Side-chain choices for a nanobody against a nucleotidyltransferase

The target is a nucleotidyltransferase, or possibly one domain of it. The site is a mostly helical surface that mixes hydrophobic and charged side chains and includes a short stretch of loop.

Target sequence: MSRDYRLYLEDIQISCRKLLRYAENLDFDLFASDEVFHDAVVYNLVVLGEAAKQVPPHIRKRYPEVQWRKIAGLRDISVHRYFSLDEEIIWDILQNEVRPLLDKLDQIMDEEEND

Starting nanobody: EVQLVESGGGLVQPGGSLRLSCAASGFTFDFYAMSWVRQAPGKGLEWIGRIRIFGFTDYNPSLKSLVTISRDNSKNTLYLQMNSLRAEDTATYYCARNRGRVKGTEENALTTLDYWGQGTTVTVSS

Modelled complex:
């Protein structure tokens, strides 16, 4: 079993935890107007997407219920297609997708530990 | 324009299975969570469940064992698999798009739906 793939899963977990901390006490108006919070959120989403790109195919195939390609696509958020197109989509991901992803990764890490 | 078109409804015997489809167009499908809702004759709307952008699902607890929601982003299609159908599952089934949330993790199932299909009717009868 290669431990390298566990490091990428851990990187996703770390990014998720940072994003959840940033999401505490945040509202949409603050996110859209505060350049520091906005940049911190966007940066960590890009890091999350990059880590997801590194998850090997055999793990992605074992957990097909996760939209790995969509998550990896966060890497491209800074090319203004996602970023300038819809702040509401970025906000929705932060508020509603990060926690379920973290919970799923915790489950995956537990299951892979038992192999 | 946003369009959602359900299909796959019809007559099915009790205990049977059915898969409904919802073809989406006019928006970037894979950037929206999507929901299924049903309305039995003479009753109100009942939220069935949702599939999120990253593929995670949330279900009405009373229906969780009977349904599975999936999506195929390459076909812009939402699916509802129903099993062990009963007469009480007779209803019109609607596909609906979830609008983005302003904040929080609260999920107000019906109030978050901005576009609806016309519905497809499922009749469970012996």

All structures and binding effects here are computational predictions, with no experimental measurements behind them. Residues are numbered sequentially along each chain, not by an antibody scheme. Each candidate is made from and compared with the reference, the best design so far, which is initially the starting nanobody.

1. In the binder's first binding loop, CDR1, Asp30 rests against target Lys70 and forms a salt bridge with it. What does D30Q do? Result: Computed binding goes down. Glutamine cannot be placed reliably, but losing the negative charge beside the lysine is a likely cause.

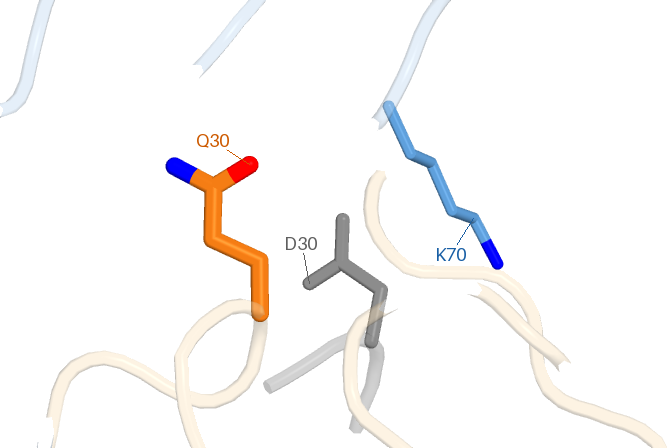
D30Q beside target Lys70, with the old side chain gray, the new one orange and the target's residues blue. Throughout, dashed lines are the polar contacts of just the one model drawn; the discussion ignores those that don't recur across predictions.

2. Binder Lys103, in CDR3, only grazes target Trp91. How does K103R, which keeps the positive charge, fare? Result: The substitution is predicted to diminish binding. The arginine's position is uncertain, and the contacts do not explain the loss.

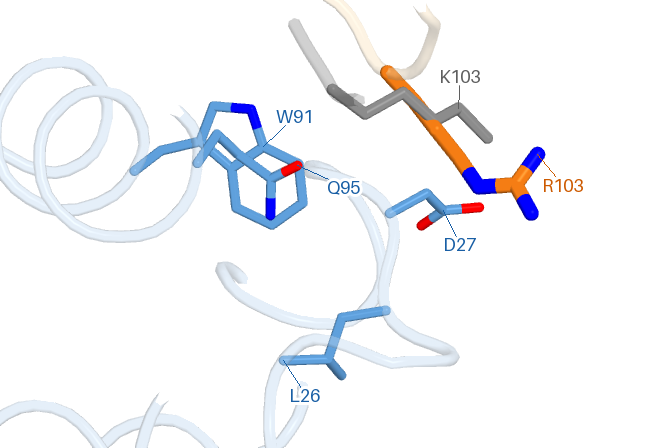
K103R with target Leu26, Asp27, Trp91 and Gln95.

3. Binder Phe56, in CDR2, lies against target Pro100, Leu101 and Lys104, while binder Gly104, in CDR3, brushes target Gln95 and Asn96. What follows from F56L together with G104K? Result: Predicted binding falls. No dependable pose emerges, and the effects of the two substitutions cannot be separated.

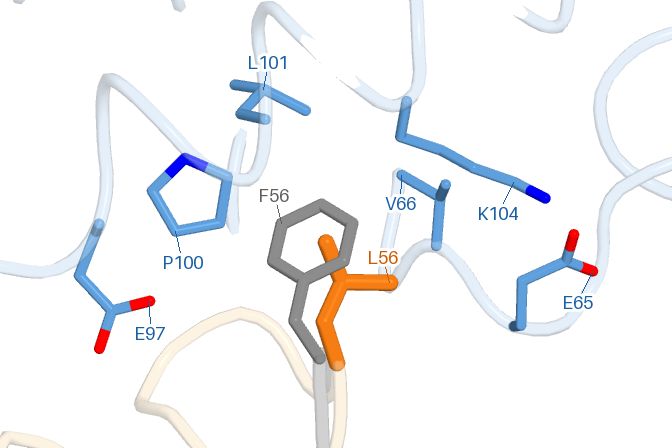
F56L with target residues including Pro100, Leu101 and Lys104.

4. What if F56Y adds a hydroxyl to the ring that meets target Pro100, Leu101 and Lys104? Result: This candidate's computed binding goes down. Its geometry is unclear, though a polar group may be poorly accommodated on this largely nonpolar patch.

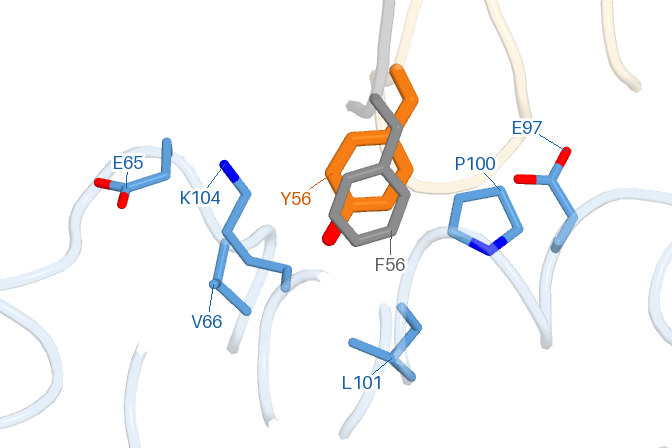
F56Y with target residues including Val66, Pro100, Leu101 and Lys104.

5. F56V replaces the same ring with a small, branched hydrophobic side chain. How does the patch respond? Result: Valine is predicted to diminish binding. Its contacts are unresolved, but taken with tyrosine it suggests that both the size and the nonpolar character of phenylalanine matter.

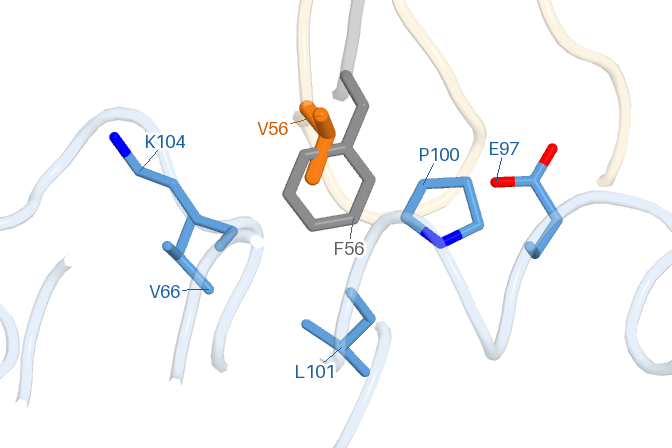
F56V with target Val66, Glu97, Pro100, Leu101 and Lys104.

6. D30N puts an amide of similar shape in place of the binder aspartate paired with target Lys70. Which way does binding move? Result: Computed binding goes down, with no trustworthy pose. Both amides fall short of aspartate, which points to charge more than length.

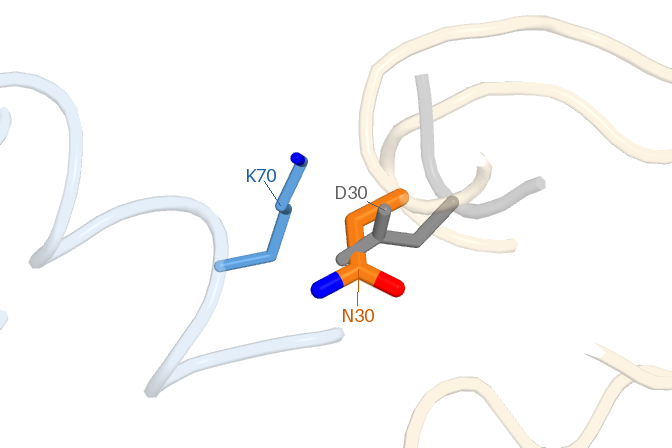
D30N beside target Lys70.

7. Binder Phe54, in CDR2, nestles among target Lys70, Ile71, Leu74, Ile93, Glu97 and Leu101. Its backbone hydrogen-bonds to target Glu97 and to the backbone of Gln67. What does F54I do? Result: It is predicted to diminish binding. The new arrangement is uncertain, but isoleucine probably fills this pocket less fully than the ring.

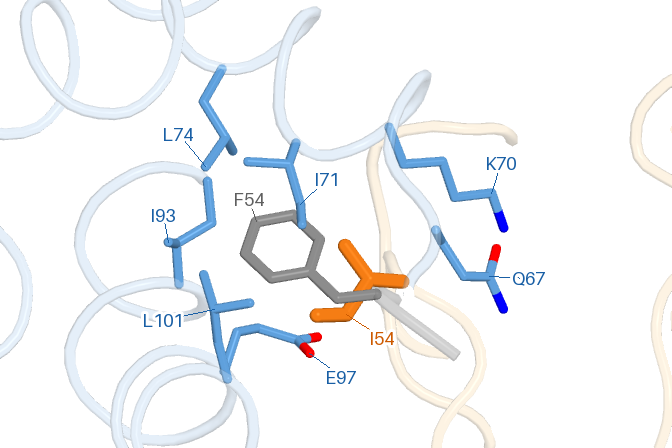
F54I among target Gln67, Lys70, Ile71, Leu74, Ile93, Glu97 and Leu101.

8. Neighboring binder Ile53 leans on target Lys70 and Glu97, and its backbone hydrogen-bonds to the latter. What happens when I53V trims one carbon? Result: Computed binding drops. Reduced packing is a plausible reason, although valine has no well-defined placement.

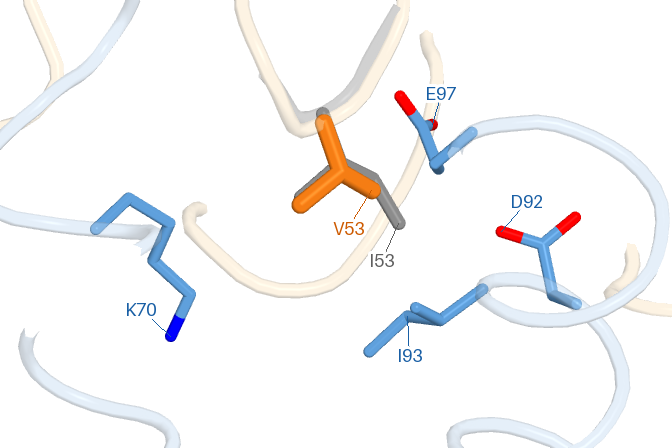
I53V with target Lys70, Asp92, Ile93 and Glu97.

9. Binder Gly55, also in CDR2, lightly touches target loop residues Glu65 and Gln67. What comes of adding a side chain with G55T? Result: Predicted binding goes down. Threonine might crowd the target loop or strain the binder's backbone, but there is no reliable pose to show either.

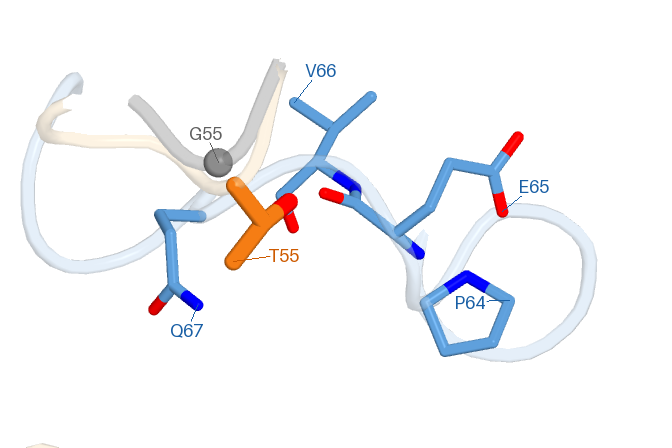
G55T, laid onto the earlier design's pose, with target Pro64, Glu65, Val66 and Gln67.

10. Binder Tyr32, in CDR1, makes no consistent contact with the target. What does the larger ring of Y32W do? Result: Computed binding is about unchanged, and the starting nanobody remains the reference. Where the tryptophan sits is unclear.

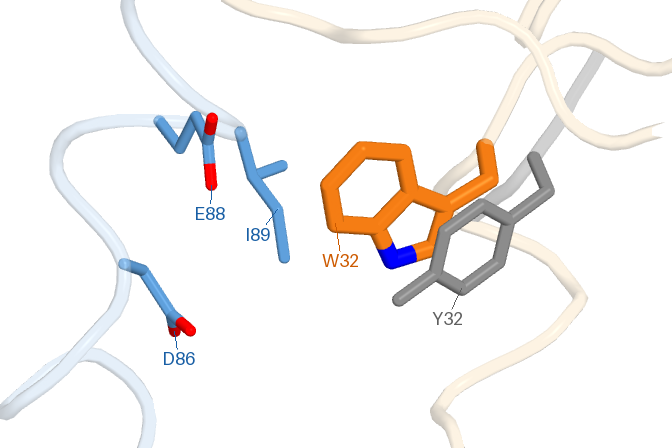
Y32W with target Asp86, Glu88 and Ile89.

11. Binder Gly104 has only glancing contact with target Gln95 and Asn96. How does the bulky G104Y fare? Result: It is predicted to boost binding greatly, and this candidate becomes the reference. Tyr104 hydrogen-bonds to target Asp92, lies against Asn96 and makes a backbone hydrogen bond to it. Elsewhere, binder Tyr32 reaches target Ile89 and binder Arg99 forms a salt bridge with target Glu88, while binder Arg52 loses contact with target Pro100. A ring tipped with a hydroxyl probably anchors CDR3 by offering this polar surface both packing and hydrogen bonding.

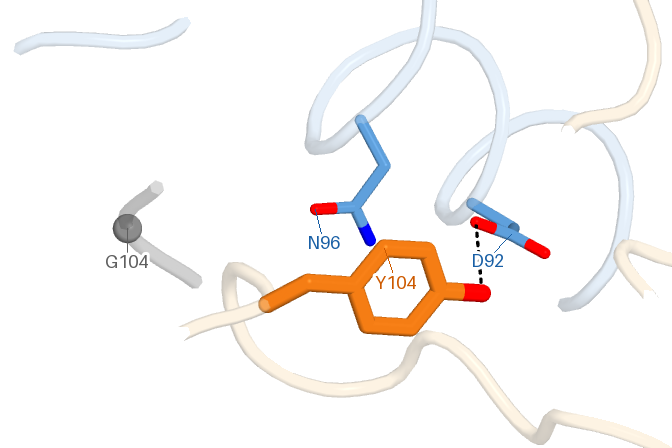
G104Y with target Asp92 and Asn96, the old binder laid onto the new pose.

12. Binder Arg52, in CDR2, touches target Glu97 and hydrogen-bonds to the backbone of Asn96. Binder Gly100, in CDR3, skims target Trp91, Asp92, Gln95 and Asn96. What do R52L and G100L do together? Result: Computed binding goes up, and both join the reference. Leu52 keeps the Glu97 contact without the hydrogen bond, and Leu100 settles against target Glu88 and Asp92. The contacts just gained by binder Tyr32 and Arg99 disappear, as does a backbone hydrogen bond from binder Arg101 to target Trp91. Added packing may outweigh these losses, but neither substitution can be credited alone.

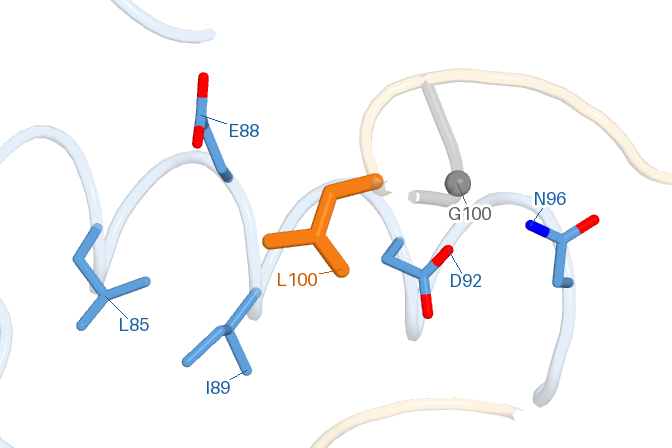
G100L with target Leu85, Glu88, Ile89, Asp92 and Asn96.

13. Binder Phe31, in CDR1, rests on target Lys70 and Ile89. What happens when F31D trades the ring for a small acid? Result: The trade is predicted to boost binding and is carried forward. Asp31 forms a salt bridge with Lys70 and still touches Ile89, which binder Leu100 now also reaches. Charge pairing seems to suit this lysine better than aromatic packing does.

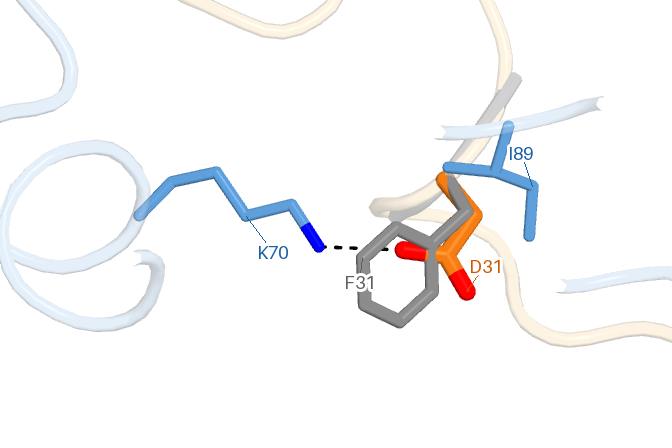
F31D with target Lys70 and Ile89.

14. In the current reference, binder Phe54 retains the pocket contacts and hydrogen bonds described for candidate 7. What does F54I do in this setting? Result: Computed binding goes down sharply, so phenylalanine stays. Ile54 keeps target Ile71, Glu97 and Leu101 but loses Lys70, Leu74, Ile93 and the Gln67 hydrogen bond. Binder Phe56 picks up target Val66, while binder Lys103 loses a backbone hydrogen bond to target Gln95. The smaller side chain apparently cannot span the pocket.

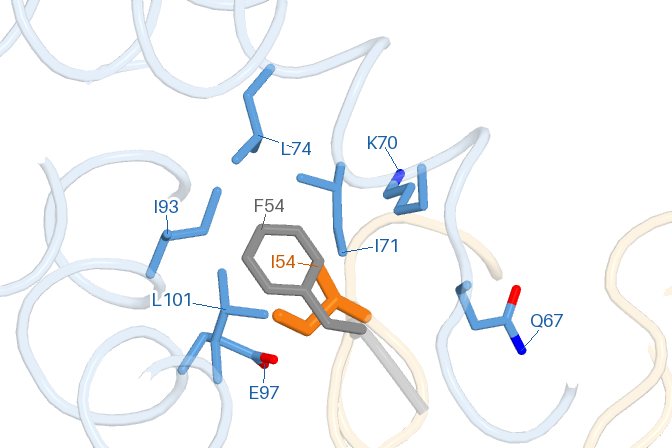
F54I with target Gln67, Lys70, Ile71, Leu74, Ile93, Glu97 and Leu101.

15. In CDR3, the backbone of binder Val102 hydrogen-bonds to target Asn96, and binder Tyr104 engages target Asp92 and Asn96. How does V102H with Y104T compare? Result: The pair is predicted to diminish binding and is not kept. His102 preserves the backbone bond, but Thr104 loses Asp92 and scarcely reaches Asn96, and binder Lys103 loses its bond to target Gln95. Removing the tyrosine is a plausible cause, though this candidate does not isolate it.

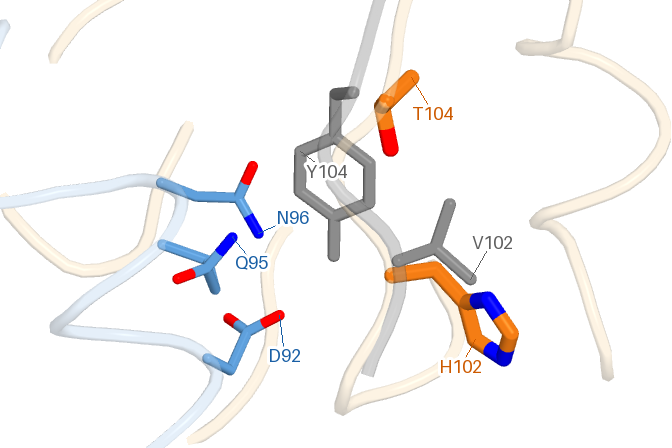
V102H and Y104T with target Asp92, Gln95 and Asn96.

The best design overall is candidate 13, which carries F31D, R52L, G100L and G104Y and is predicted to bind far better than the starting nanobody. In its confidently modelled interface, binder Arg101 also forms a salt bridge with target Glu88 and touches Phe28 and Trp91.

Final sequence: EVQLVESGGGLVQPGGSLRLSCAASGFTFDDYAMSWVRQAPGKGLEWIGRILIFGFTDYNPSLKSLVTISRDNSKNTLYLQMNSLRAEDTATYYCARNRLRVKYTEENALTTLDYWGQGTTVTVSS

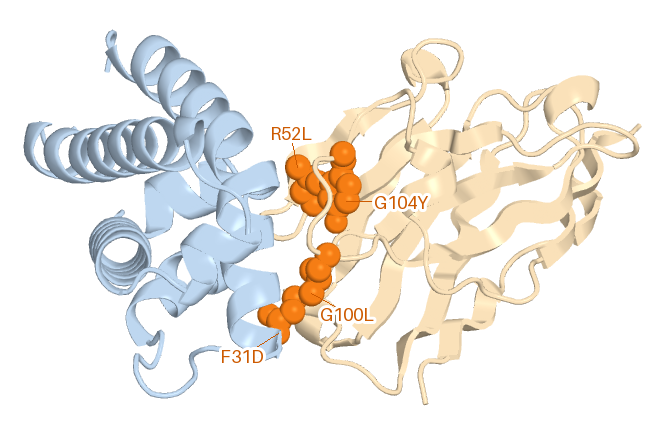
The final complex, with the target pale blue, the binder pale orange and the side chains that differ from the start as orange spheres.

For this target, the predictions favor a hydrophobic CDR2, with Phe54 filling the pocket lined by target Ile71, Leu74, Ile93 and Leu101, supported by binder Ile53 and Phe56. In CDR1 they favor aspartates at 30 and 31 facing target Lys70, with Asp31 holding the final salt bridge. In CDR3 they favor Tyr104 against target Asp92 and Asn96, while binder Leu100 is supported only jointly with Leu52.

They disfavor shrinking binder residues 53, 54 or 56, adding a hydroxyl at 56, and placing threonine at 55 or arginine at 103. Neutral amides at 30 are also disfavored, at least while position 31 is phenylalanine.